The target is RNA 2',3'-cyclic phosphodiesterase, an enzyme that opens cyclic phosphates at RNA ends. The site combines aromatic side chains on its strands with loops rich in charged residues.

Target sequence: MRLFVAVYPPAAAVADLTAQVARLRIGRMATSGTDVRLADPADAHLTLAFLGEVDAGRLTDVESALGIAAETFRGGRAGSPVLRLGGGGSFGQGRFTVLWVDVRGEVDALGVLARLVRIGLRRGRLPHDEKPFRPHLTIARPGDRVDGADVAADREALHDYLGPPWPATELVLVRSHQGPRPTHDRLAAWPI

Starting 64-residue minibinder: MRTYERARSLVRGMIEMADFFGPNPRKYEKVERVFRRLERDRGSRRLIEEFYEALEEFVDFFFF

Predicted structure:
Amino acid sequence: MRLFVAVYPPAAAVADLTAQVARLRIGRMATSGTDVRLADPADAHLTLAFLGEVDAGRLTDVESALGIAAETFRGGRAGSPVLRLGGGGSFGQGRFTVLWVDVRGEVDALGVLARLVRIGLRRGRLPHDEKPFRPHLTIARPGDRVDGADVAADREALHDYLGPPWPATELVLVRSHQGPRPTHDRLAAWPI
Amino acid sequence: MRTYERARSLVRGMIEMADFFGPNPRKYEKVERVFRRLERDRGSRRLIEEFYEALEEFVDFFFF
């Protein structure tokens, strides 16, 4: 099973971001019928760790590692970290264009959580890919359907965006089903 | 069209964003390895396609 670990912004934060996206050039293109591959708001998440393919017989070991990481994180602070979606970035050109929103607020605390997760996965000899912790939320992969100038303008508009504050209250284990439109199943959650 | 010049431009973008991408993950290193081979055989359709496959894997991984 293909697994990753994430934090999910609450409905109010996602709604605020969705309204901002609708005002972007890419959002107006989507409204006009262009398939710009906007991320599904229901799947809006911040990835902390990607495990990749994990044998189903190891799922209990994954859950144990994440439970310990969440408990350790809670024990080290008074309350959940408060985050905001805001800022923006883009990478690539043509088919490999990606547009995202950055994360603001207590981002260092989110980095501590991501580190605790990776420590637990490593101790359990569980698979995971190493990448630097750069919290972001992917908005779109517009491909060749959007000019670079429109992506750059939307990136600039996102630089001024700052959504509402929200507490990150759960660490979530997610199963990803690959395909042209991936689907996500939330398998378990732990308070943080 | 997928060309060496477009591949070079994408690699320049990756290098300019090195602080954002951080230490080179395995999928980033694969893109670099394939690009170095392409630099030595710039017209190879096979290497061009191999480069774009490696880049797609990296983008899918990093921005998941």

The binder's helix 1 lies against target F91, G92, Q93, W100 and R134. Helix 3 and the short tail after it reach from target F96 and R141 to target K131, F50 and F4. Residues below are the binder's unless assigned to the target. All structures and outcomes are model predictions, and none has been checked by experiment.

F61Y/F63I underperforms the starting design in silico. In the start, F61 rests on target F50, D129 and K131, while F63 sits among target F91, V98, W100 and H136. The variant cannot be placed reliably, so its contacts are unknown. Isoleucine may fill that aromatic pocket poorly, but the added hydroxyl at 61 could also matter.

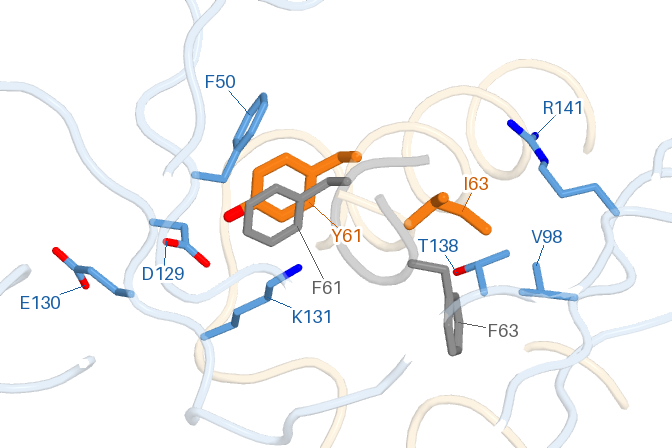
F63I and F61Y (old side chains gray, new ones orange) near target residues in blue, including F50, V98 and K131. Here and below, any dashes link polar atoms that lie close in one sampled model; only those that persist from model to model count as bonds in the text.

Y52E/F64A outperforms the start in silico and becomes the running best. On helix 3, E52 keeps tyrosine's contact with target F96 and adds a salt bridge to target R95, which is no longer near the binder's like-charged R2. In the tail, A64 still touches target F50 but loses target F4. Better charge pairing plausibly outweighs the lost packing, although neither replacement is tested alone.

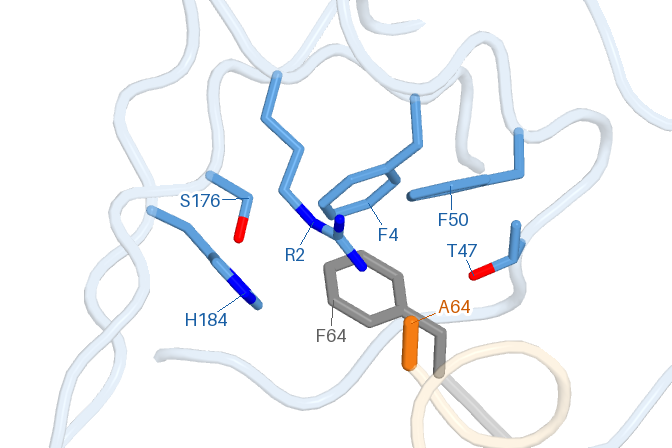
F64A with target F4, T47 and F50.

F21M/E52Y is expected to hurt greatly. It removes the helix 1 ring lying on target F91 and the acid paired with target R95, and no dependable bound arrangement emerges. Either loss could contribute.

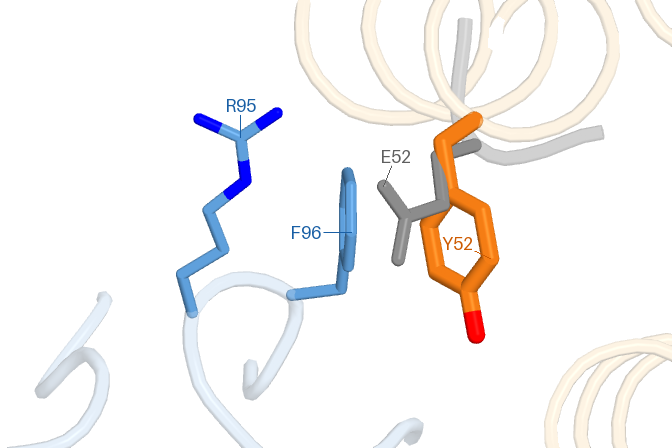
E52Y beside target R95 and F96.

G13Q is superior by the score and is carried forward. Glycine in helix 1 only grazes target F91, whereas glutamine packs against target F91 and G92 and hydrogen bonds to the latter's backbone. The likely benefit is that a longer side chain fills empty space and brings its amide to an accessible backbone group.

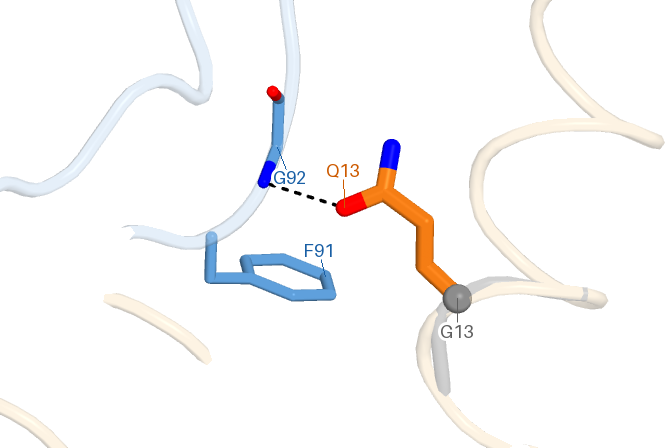
G13Q beside target F91 and G92.

S9Y leaves the score essentially level, and serine stays. Tyrosine turns a glancing helix 1 contact with target Q93 into packing, but the backbone of R6 loses its hydrogen bond to that same residue. The gain and loss may cancel.

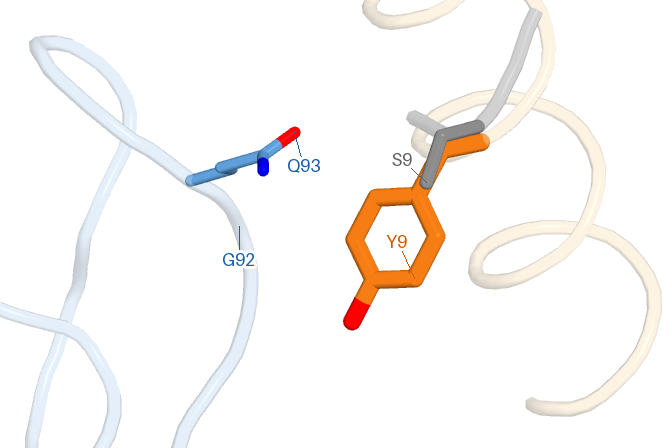
S9Y with target G92 and Q93.

L55N/E56K/F63V badly underperforms in silico. Asparagine makes a helix 3 contact with target F91 and F96 polar, lysine reverses a charge near target F96, and valine shrinks the side chain in the pocket by target W100. Each could be costly, but without a trustworthy pose, contacts cannot say which is.

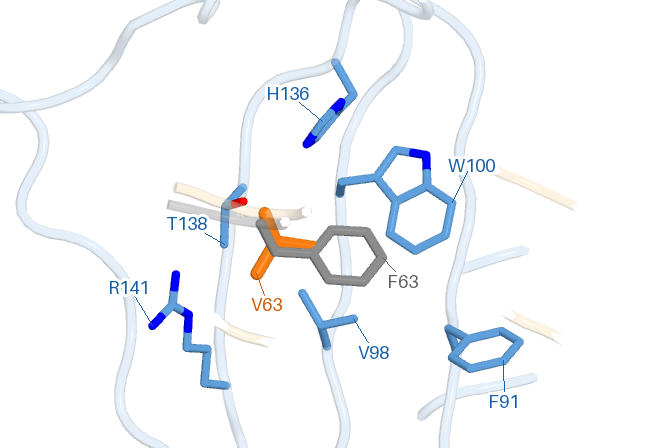
F63V among target F91, V98, W100 and H136.

S9G/F20A/F62Q is far inferior by the score. G9 gives up a marginal contact with target Q93, and A20 loses helix 1 packing against target W100 and R134. At the end of helix 3, Q62 keeps the backbone hydrogen bond to target K131 but no longer packs against it or target H136. Losing both rings is a plausible cause.

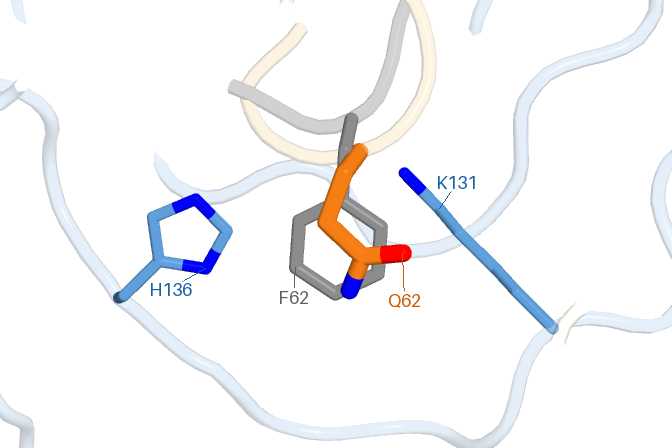
F62Q near target K131 and H136.

With Q13I/M17E/F62E, the design underperforms by a wide margin in silico. Isoleucine cannot make glutamine's hydrogen bond to target G92. Acids replace both M17, which lies on target F91 and W100, and F62, which lies on target K131 and H136. Burying charge against aromatic rings is probably unfavorable, though the variant's placement is too uncertain to confirm this.

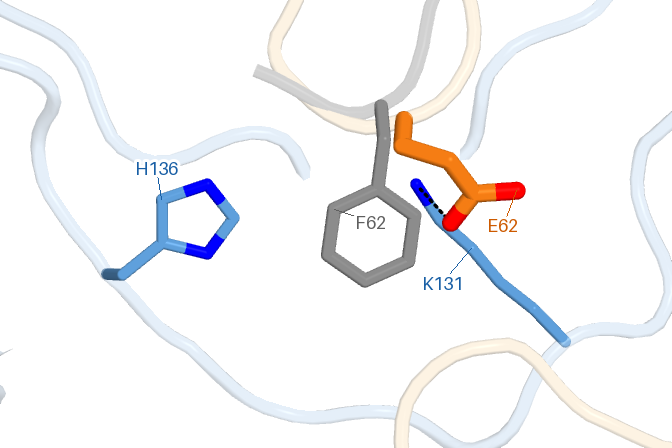
F62E near target K131 and H136.

D60E is expected to hurt. Aspartate on helix 3 forms a salt bridge with target R141, while glutamate, one methylene longer, hydrogen bonds to target Q178 instead. E56 takes up the bridge, and F20 and F58 gain packing, without making up the difference. Reach seems to matter here as well as charge.

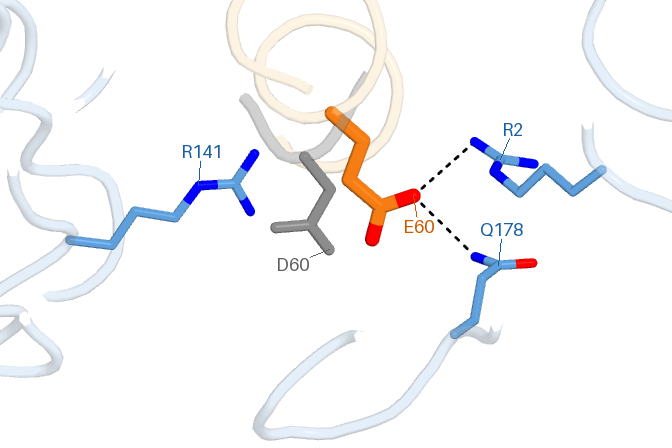
D60E with target R141 and Q178.

F62S is inferior to the running best by the score. The backbone hydrogen bond to target K131 survives, but packing against target K131 and H136 disappears, even as F20 gains contact with that histidine. This single replacement suggests that the ring at 62 contributes something the backbone alone cannot.

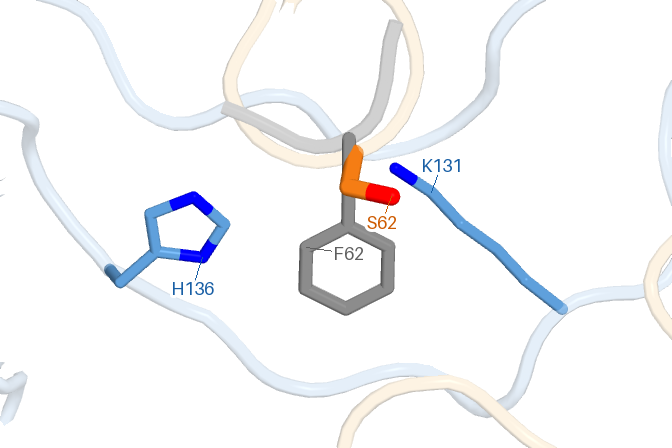
F62S near target K131 and H136.

R6D/P25E/A64F outperforms in silico, and all three replacements are kept. D6 loses a backbone hydrogen bond to target Q93, while S9 gains a hydrogen bond there. In the loop after helix 1, proline only brushes target K131, but E25 hydrogen bonds to its backbone. The restored F64 extends tail packing from target F50 to target F4 and S176. Both the loop bond and the ring may help, but their shares cannot be separated.

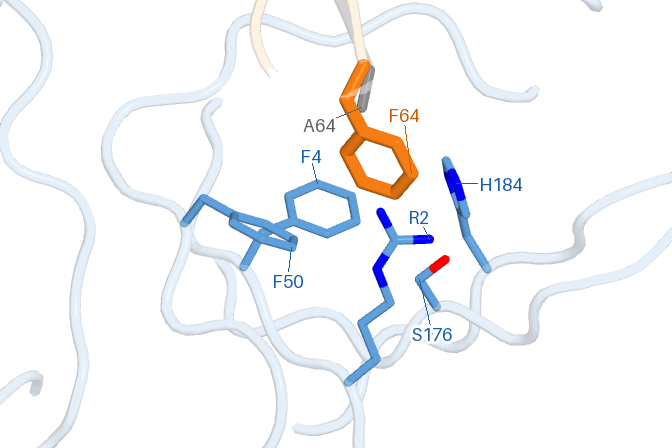
A64F with target F4, F50 and S176.

F62Y is expected to help and joins the running best. Tyrosine repeats phenylalanine's packing against target K131 and backbone hydrogen bond to target H136, so its own contacts do not explain the gain. Nearby, E25 adds packing against target K131 and a hydrogen bond to the backbone of target E130, and the F61 backbone bonds to target K131. The benefit may be a better fit along this target loop.

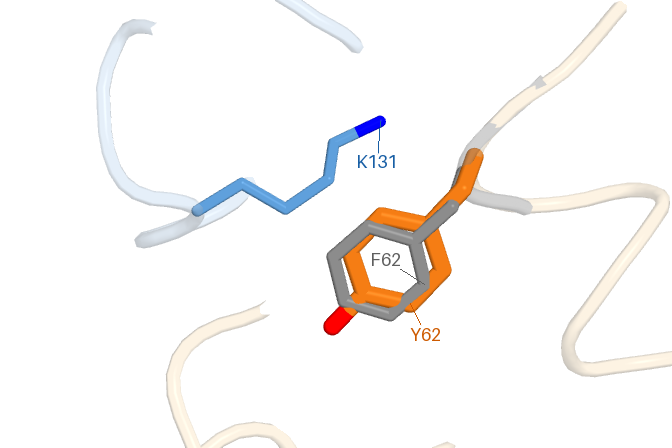
F62Y beside target K131.

F58V underperforms severely in silico. Phenylalanine on helix 3 reaches target F91, whereas valine makes no lasting contact with the target. E25 also loses its hold on target K131, and F63 its contact with target H136. A short, branched side chain, less suited to a helix, may unsettle the wider interface.

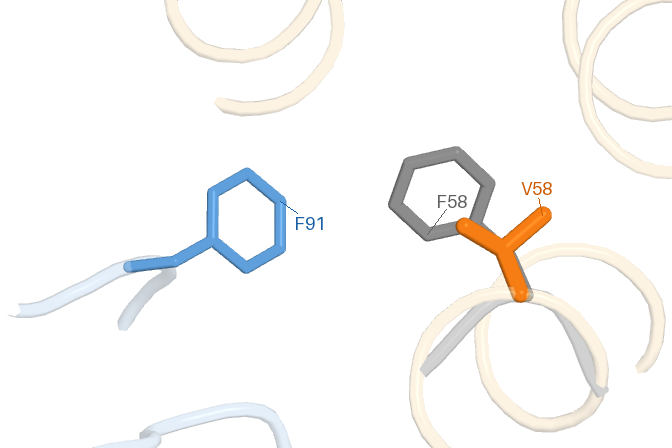
F58V beside target F91.

By the score, E25D/Y62R/F64Y is far inferior. The shorter D25 loses the hydrogen bonds to the backbone of target E130 and K131. R62 packs against target R134 but puts positive charge close to target K131, where tyrosine had rested. Y64 still contacts target F4 and F50, which makes the other two replacements the likelier causes.

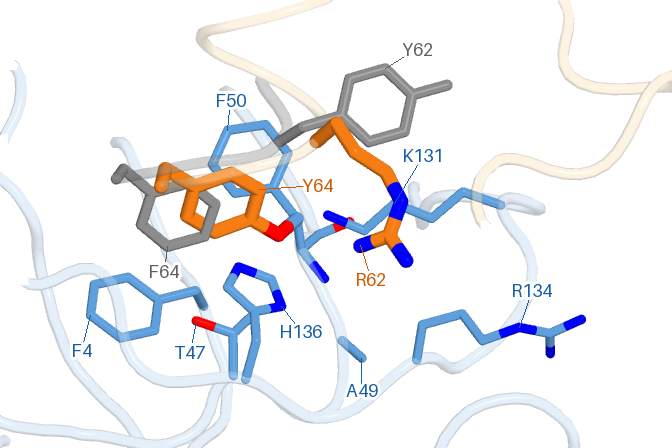
F64Y and Y62R with target F4, F50, K131 and R134.

L55M/V59L is expected to make little difference and is not kept. On helix 3, M55 adds target F91 to the existing contact with target F96, and L59 packs against target F91, F96 and V98, which valine only skims. However, M17 leaves target F91, and E56 loses a salt bridge to target R95. The new side chains appear to trade one set of contacts for another.

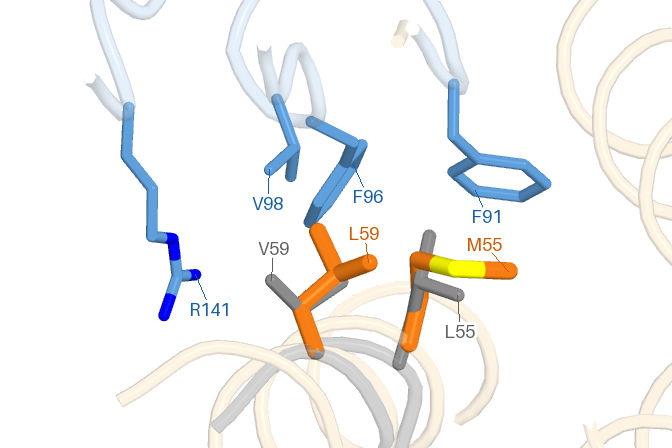
V59L and L55M with target F91, F96 and V98.

E25T/Y62H roughly matches the running best in silico and does not displace it. Threonine still touches target K131. It loses glutamate's bonds to the target backbone but also removes a negative charge near target D129, perhaps a fair exchange. Histidine preserves tyrosine's contacts, consistent with a preference for a ring at 62.

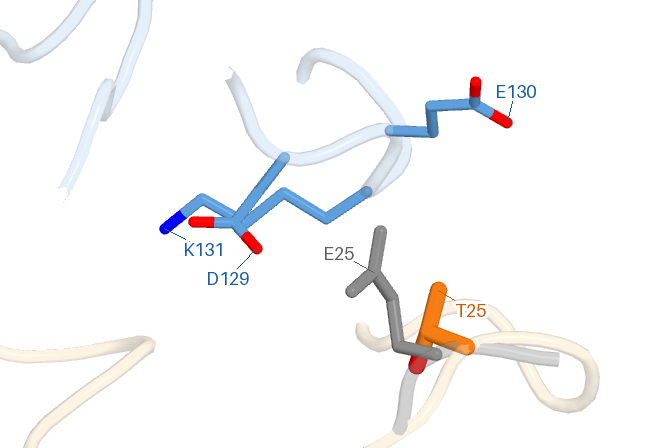
E25T with target D129, E130 and K131.

F20A/F64P is expected to hurt substantially. A20 retains target R134 but loses target W100 and H136. P64 retains target F50 but loses target F4 and T47, along with the backbone hydrogen bond to target H45. M17 and F21 shed contacts too, suggesting that these rings also help seat other side chains.

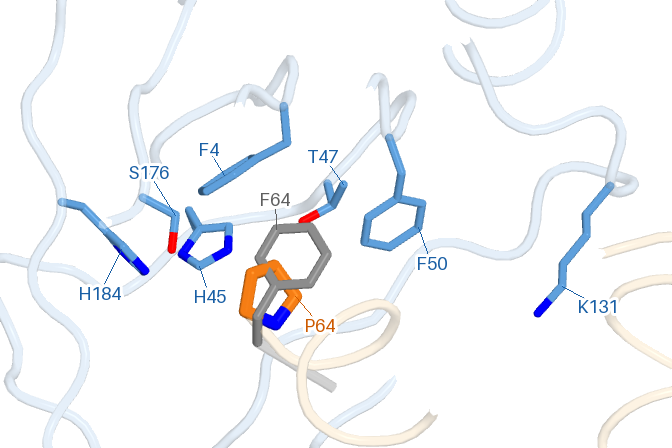
F64P with target F4, H45, T47 and F50.

S9G/M14Y is much inferior by the score. G9 loses serine's hydrogen bond to target Q93, while Y14 touches target F91 as methionine does. L10 slips off target Q93, and Q13 stops packing against target G92. Glycine may loosen helix 1, or the bulky tyrosine may shift it, and this pair cannot distinguish the two.

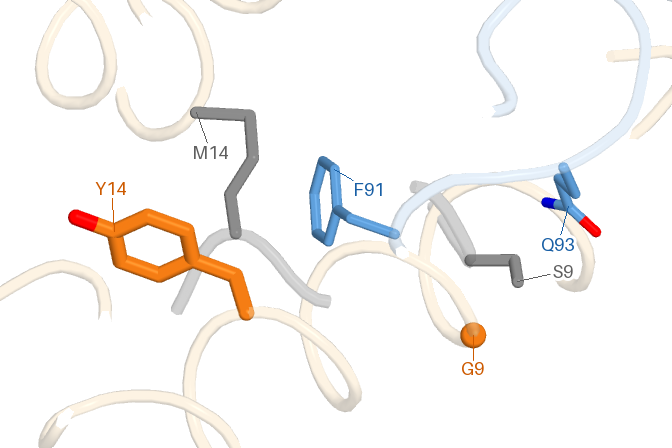
M14Y and S9G with target F91 and Q93.

The best design overall is the running best established by F62Y. It differs from the start by R6D/G13Q/P25E/Y52E/F62Y, far outperforms it in silico, and has a confidently predicted interface.

Final sequence: MRTYEDARSLVRQMIEMADFFGPNERKYEKVERVFRRLERDRGSRRLIEEFEEALEEFVDFYFF

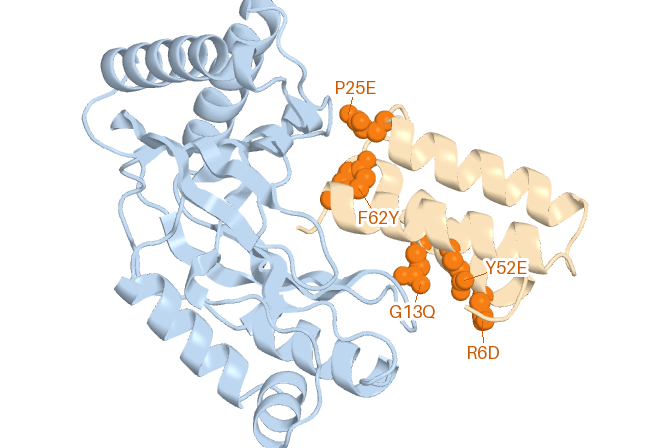
The final complex, with the target pale blue, the binder pale orange and side chains that differ from the start as orange spheres.

For this target, the predictions favor a hydrophobic, largely aromatic binder face. M14, M17, F21 and F58 surround target F91, F20 and F63 meet target W100 and H136, and F61 and F64 cover target F50. Single replacements support phenylalanine at 58 and a ring at 62, preferably tyrosine, against target K131. Evidence for the other rings comes from combined replacements, and position 64 can accept alanine in at least one setting.

Around that face, the predictions favor polar side chains of suitable reach: glutamine at 13 for the backbone of target G92, aspartate at 60 for target R141 and, less certainly, glutamate at 52 for target R95 and glutamate or threonine at 25 for target K131. They argue against shrinking the rings at 58 and 62 or lengthening the acid at 60. More tentatively, they disfavor small side chains at 20 and 63, charge at 17 or 62, and glycine at 9.